Interviewer: The target is a Mop domain-containing protein from Flavobacterium: MNVLQGIITEIKSHEGLSLVKVKANDFVFSSIVLDTPETAGYLKLDNVVKIIFKETEVIISTALNPNISIQNQLLCRVESIKKGVILSQVTLMAGKQTIESIITTNACEQLALHENDNVMALIKTNEVSLSAHD

The starting minibinder is: NRRRERNMRLARFMKRLFEADPNGGHYLKKLKELVKKYNNARKKAKNPLILEMIDAVAYSRMQQILSMYLEFKARQQ

This is the structural model for those sequences.
Amino acid sequence: MNVLQGIITEIKSHEGLSLVKVKANDFVFSSIVLDTPETAGYLKLDNVVKIIFKETEVIISTALNPNISIQNQLLCRVESIKKGVILSQVTLMAGKQTIESIITTNACEQLALHENDNVMALIKTNEVSLSAHD
Amino acid sequence: NRRRERNMRLARFMKRLFEADPNGGHYLKKLKELVKKYNNARKKAKNPLILEMIDAVAYSRMQQILSMYLEFKARQQ
């Protein structure tokens, strides 16, 4: 599980959903949550939250400016690759923090990933969750 | 609705899993809070597309809770 920390900078709510923007250092995450400001006290501008997403939901693009609808795009550097028979674990440096991605070994080889490559990490808004940071 | 039924089936499975584990209480609490939020969000939504997104987000959050539990279990052994 990837866990980062950030500050809420924007909240848009409609019909039981909120689209929340969270600044984490030089990155801005977008998340869809099942809370609204009326139902959850943590949904306030400037509140500190945990940003949570699974390693299996981190897509890797070797294109560094992909024209794609995925809103969470993080410019990263490949720190290490642990290849298994079917799955590979890719450790990415996102600024000063690391995130993990799990992709198939076939995809890792097809992308020709190497340590120190620059890549774009992509995560869908509905795969990013927020947790109050008490 | 098939997606709602799938979500509720997954929630019942996770509930049984966490209740059977002496160390599952933290994850059971997270699951109960999520199910409450999920049901509340569905009551507020009228648009079918918003209902589909609510179902997708709830499924993603249940998978995250389950993954955190399994990682915890792996470190305990």

Where do they meet?

Designer: Binder helices 2 and 3 and their connecting loop cover the target's hydrophobic L17, I32, L34 and I52, and nearby polar residues including E15, D35, K54, N126 and E127. All structures and outcomes here come from computational prediction, not laboratory measurement.

Interviewer: What happens with N47M, I50M and I54D?

Designer: Predicted affinity decreases sharply, and the mutant cannot be reliably placed. Originally, binder N47 makes a backbone hydrogen bond with target E15, while I50 and I54 touch target L17. Putting aspartate into hydrophobic surroundings may be costly, though no change is isolated.

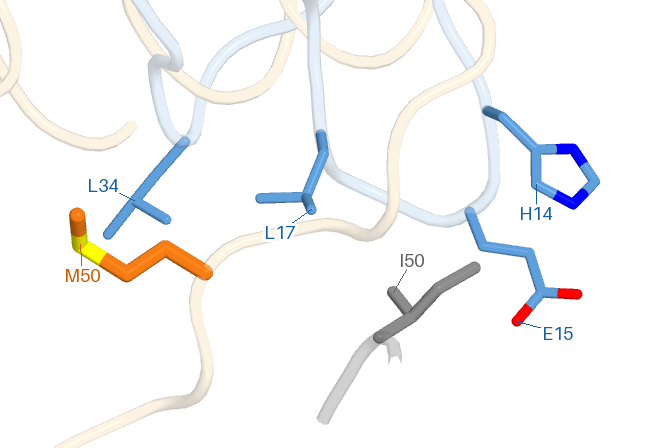
I50M overlaid on the parent's pose near target E15, L17 and L34, with the old side chain gray, the new orange and target residues blue. Throughout, dashed lines are the polar contacts of just the one model drawn; the text counts only contacts that most of the models share.

Interviewer: And I50T, E52A and Q63S?

Designer: Predicted affinity increases, making this the parent sequence. In helix 3, T50 keeps isoleucine's contacts with target E15 and L17 and adds a hydrogen bond to E15. S63 hydrogen-bonds to target K54, which glutamine only grazed. Binder position 52 makes no lasting contact either way. Both new bonds may contribute.

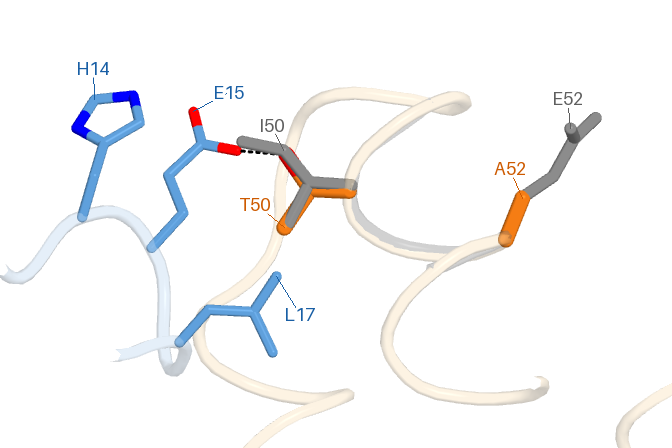
I50T and E52A with target H14, E15 and L17.

Interviewer: What about L34E, R61Q and E71L?

Designer: There is a large decrease in predicted affinity. Binder position 34 loses its faint contact with target L34, position 61 retreats from target S129, and L71 cannot make glutamate's hydrogen bond to the target's M1 backbone. These losses plausibly outweigh a new contact between binder A41 and target L34.

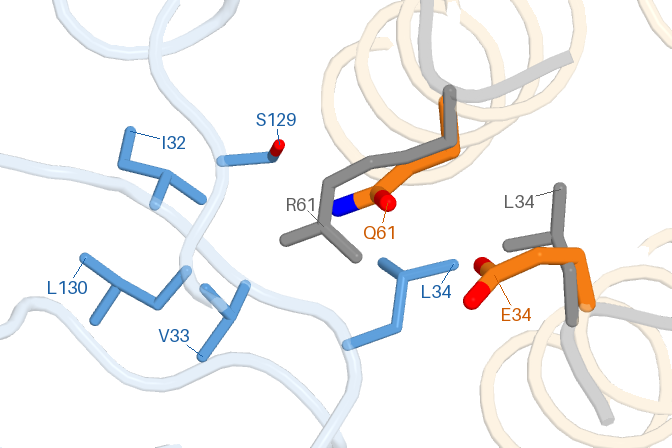
R61Q and L34E with target I32, L34 and S129.

Interviewer: How do N47S and I54V fare?

Designer: They increase predicted affinity and join the parent sequence. Binder S47 gives up a backbone bond to target E15, but neighbouring K46 gains contact there. V54 still meets target L17 and L34, while binder A41 shifts from target G16 to L34. Smaller side chains may let this region settle better.

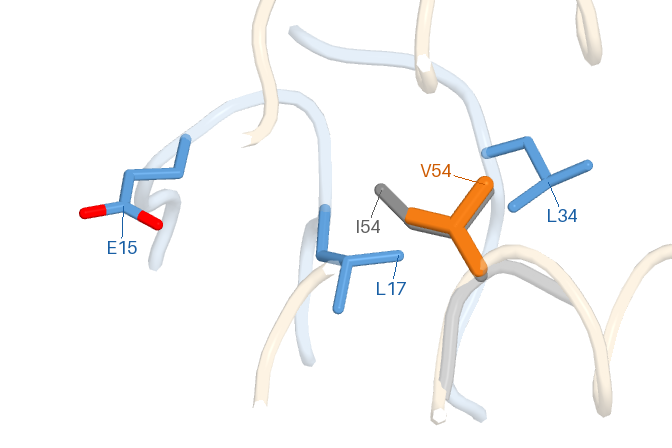
I54V with target E15, L17 and L34.

Interviewer: And M53N with M68I?

Designer: Predicted affinity decreases steeply. Binder M53 spans target L17, I32 and N126, whereas short, polar asparagine only brushes L17. I68 keeps target M1 but loses I52, and binder A41 leaves target L34. Methionine's flexible, nonpolar reach may matter at either position.

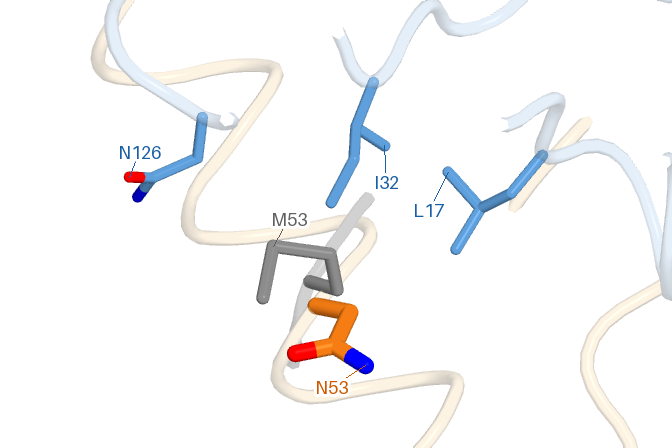
M53N with target L17, I32 and N126.

Interviewer: What do K44R and V57Q do?

Designer: They greatly decrease predicted affinity. Binder R44 retains lysine's contact with target G16. Q57 hydrogen-bonds to the target's I32 backbone and still touches L34, but loses valine's packing against I32 and N126. Binder S60 and Q64 each lose a bond to the target backbone, suggesting that glutamine disturbs the central fit.

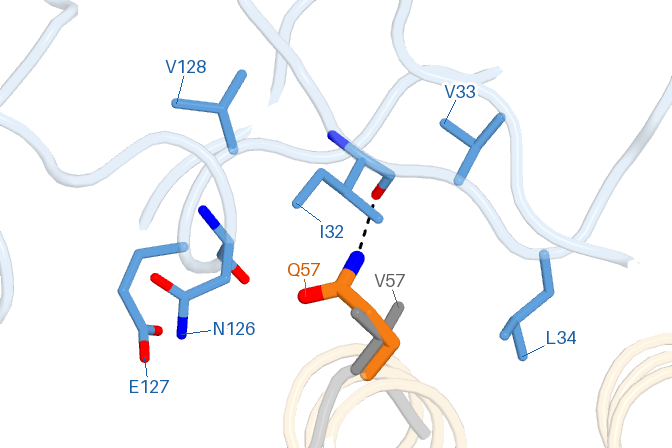
V57Q with target I32, L34, N126 and E127.

Interviewer: How about S47G and S63D?

Designer: Predicted affinity is essentially unchanged, so the parent sequence stays. Binder G47 skims target E15 as serine does. D63 replaces a hydrogen bond to target K54 with a salt bridge, apparently an even trade.

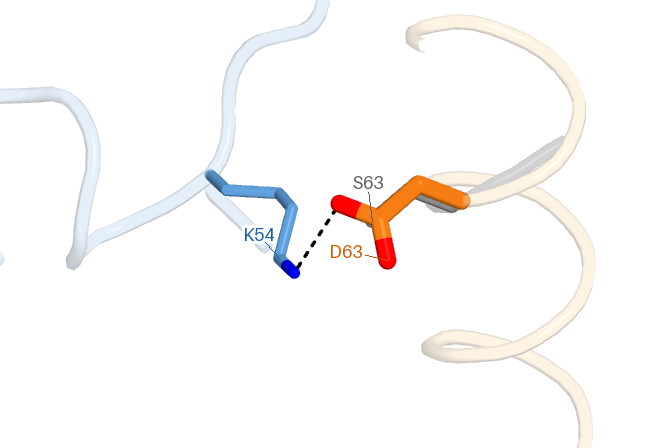
S63D with target K54.

Interviewer: And K30W with E71A?

Designer: This mutant's predicted affinity decreases. Neither residue at binder position 30 engages the target consistently. A71 removes the like-charge pairing with target E55 but also the bond to the target's M1 backbone. E71L loses that bond too, so it may be worth the repulsion.

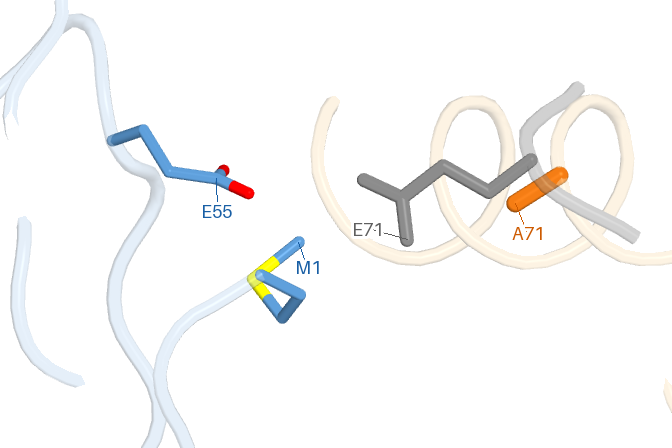
E71A with target M1 and E55.

Interviewer: What comes of A41V, A45S and R61D?

Designer: A decrease in predicted affinity. Binder V41 touches target G16 instead of L34, S45 remains marginal at target E15, and D61 hardly reaches target S129. Binder K37 gains contact with target L34, but K44 loses G16 and K46 loses E15, so the loop may be displaced.

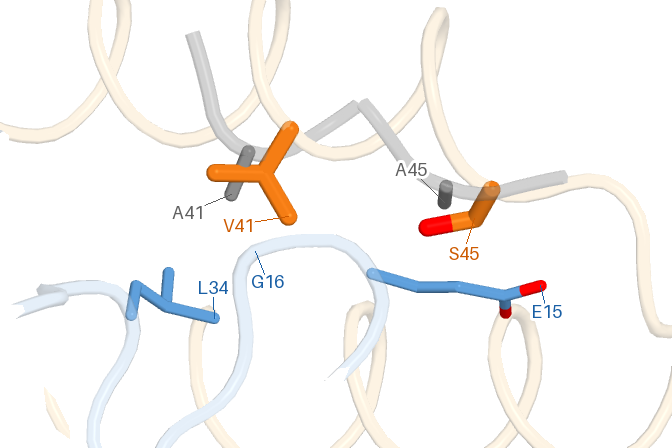
A41V and A45S with target E15, G16 and L34.

Interviewer: What about L34A and L70N?

Designer: Predicted affinity increases, and both changes enter the parent sequence. Binder A34 drops a faint contact with target L34, position 70 has no regular partner before or after, and binder R61 loosens from target S129. The contacts do not explain the gain.

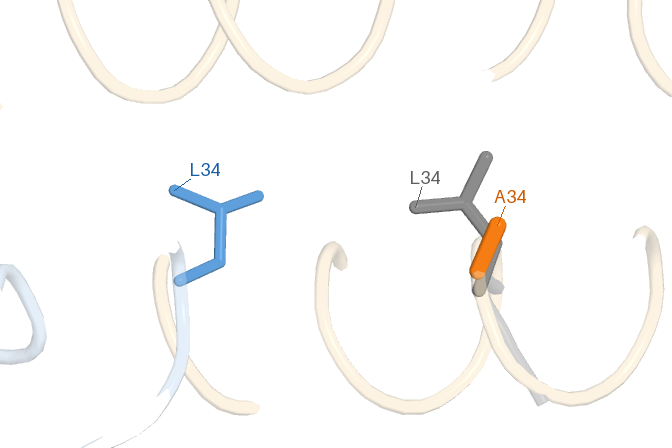
Binder L34A with target L34.

Interviewer: And K37Y with M53F?

Designer: Predicted affinity decreases substantially. In helix 2, Y37 still touches target D35 but lacks the charge for lysine's salt bridge. Binder F53 keeps target I32 and N126 yet loses L17, so being hydrophobic may not suffice there. Either loss could be responsible.

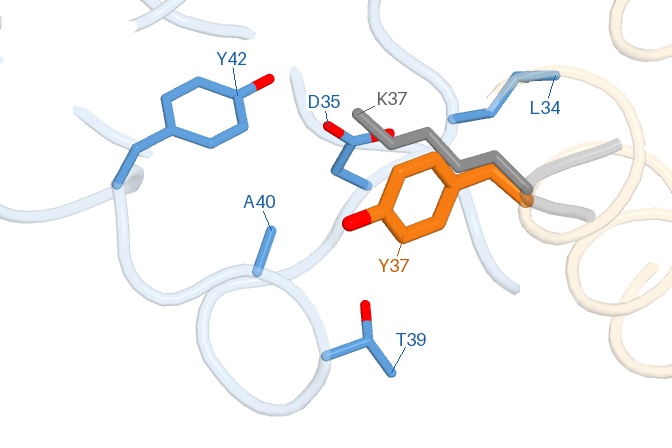
K37Y with target L34, D35 and Y42.

Interviewer: How do K36R and S67A compare?

Designer: Predicted affinity holds about steady, and neither is kept. Binder position 36 remains without a stable partner. S67 only grazes target M1 and K54 in this parent, as does alanine, so its hydroxyl seems dispensable.

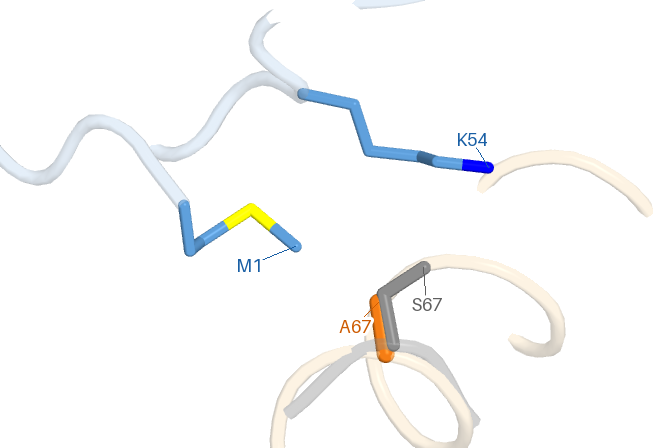
S67A with target M1 and K54.

Interviewer: And H26K with K29R?

Designer: Little changes in predicted affinity, and the parent sequence stands. Both positions lie in binder helix 2, without persistent target contacts before or after.

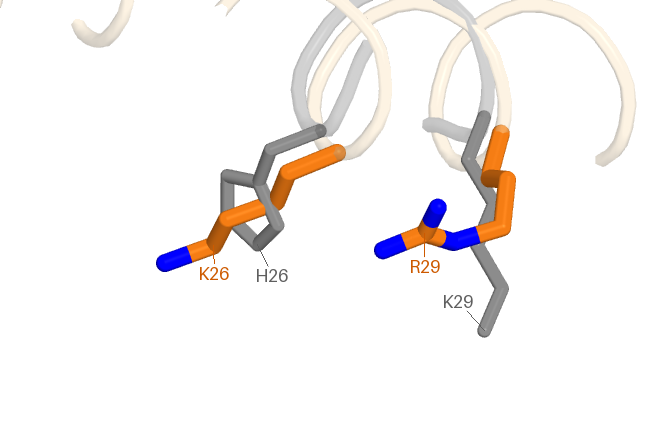
H26K and K29R, with no target residue close enough to draw.

Interviewer: What happens with A45I and S67D?

Designer: Together they decrease predicted affinity. Both replace glancing contacts: binder I45 rests against target E15 and G16, and D67 forms a salt bridge with target K54. However, binder K46 loses its backbone bond and packing with E15. The A45S mutant shares that loss, hinting that the loop is easily disturbed.

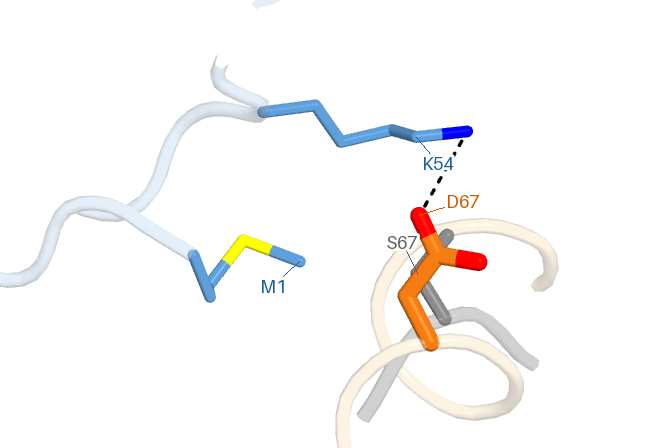
S67D with target M1 and K54.

Interviewer: What about K37W and A56H?

Designer: Predicted affinity decreases. Binder W37 touches target D35, A40 and Y42 but forfeits the salt bridge. H56 hydrogen-bonds to target N126, which alanine only brushed, and to E127. Other polar contacts appear, yet binder Y38 and V54 lose target L34, and M53 loses I32. The additions apparently cannot repay those losses.

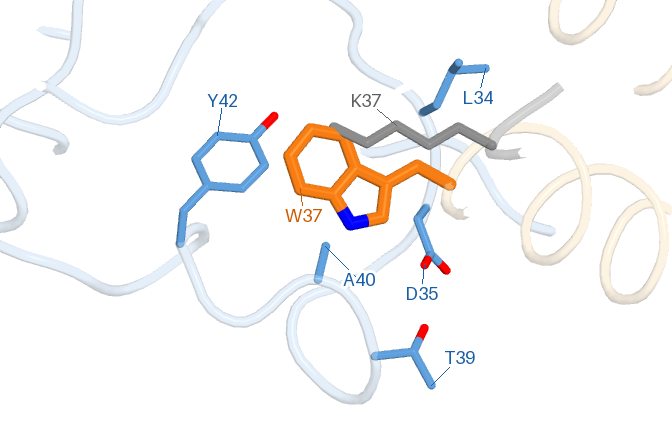
K37W with target D35, A40 and Y42.

Interviewer: And A56I, S60F and R61Q?

Designer: The decrease in predicted affinity is large. Binder I56 stays marginal at target N126, while Q61 trades faint contacts with target I52 and S129 for others with V33 and L34. F60 lies against target E57 and E127, without serine's hydrogen bonds to N126 and E127. Binder M53 and V57 also lose N126, and Q64 its E127 bond, suggesting that added bulk pries this region apart.

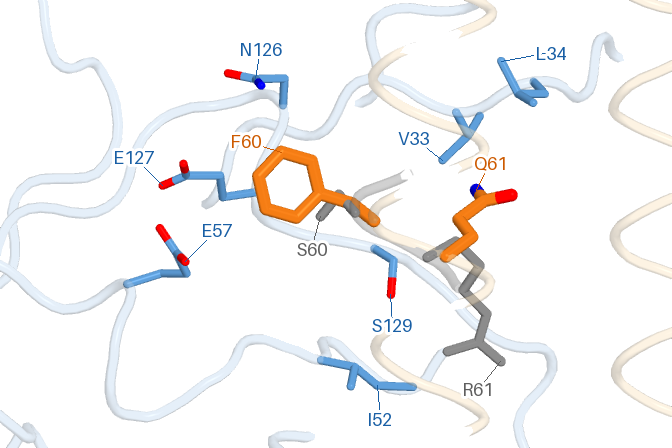
S60F and R61Q with target E57, N126, E127 and S129.

Interviewer: Which design is best overall?

Designer: The one carrying L34A, N47S, I50T, E52A, I54V, Q63S and L70N. Its interface is confidently modelled, and its predicted affinity is far above the start's: NRRRERNMRLARFMKRLFEADPNGGHYLKKLKEAVKKYNNARKKAKSPLTLAMVDAVAYSRMSQILSMYNEFKARQQ

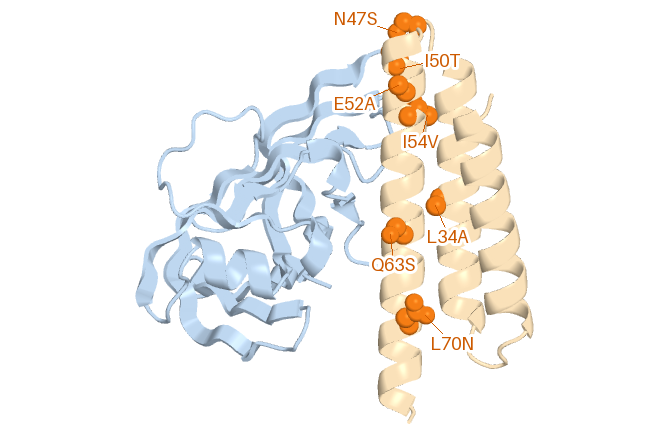
The final complex, with the target pale blue, the binder pale orange and side chains differing from the start as orange spheres.

Interviewer: What does this target want from a binder?

Designer: The predictions favor a closely fitted hydrophobic centre: flexible methionine at binder position 53 and compact valines at 54 and 57, covering target L17, I32 and L34, with M68 reaching target M1 and I52.

Around it, they favor specific polar partners: positively charged K37 for target D35, T50 and the K46 backbone for E15, small S60 for N126 and E127, serine or aspartate at 63 for K54, and E71 for the M1 backbone. Binder Q64, never varied, hydrogen-bonds to target I52, E127 and S129.

They disfavor polar residues in the hydrophobic centre, aromatics at binder positions 37, 53 and 60, and larger residues at 41 and 45, although these changes all come in combinations. New contacts do not appear to pay when they displace the central packing or the loop's hold on target E15.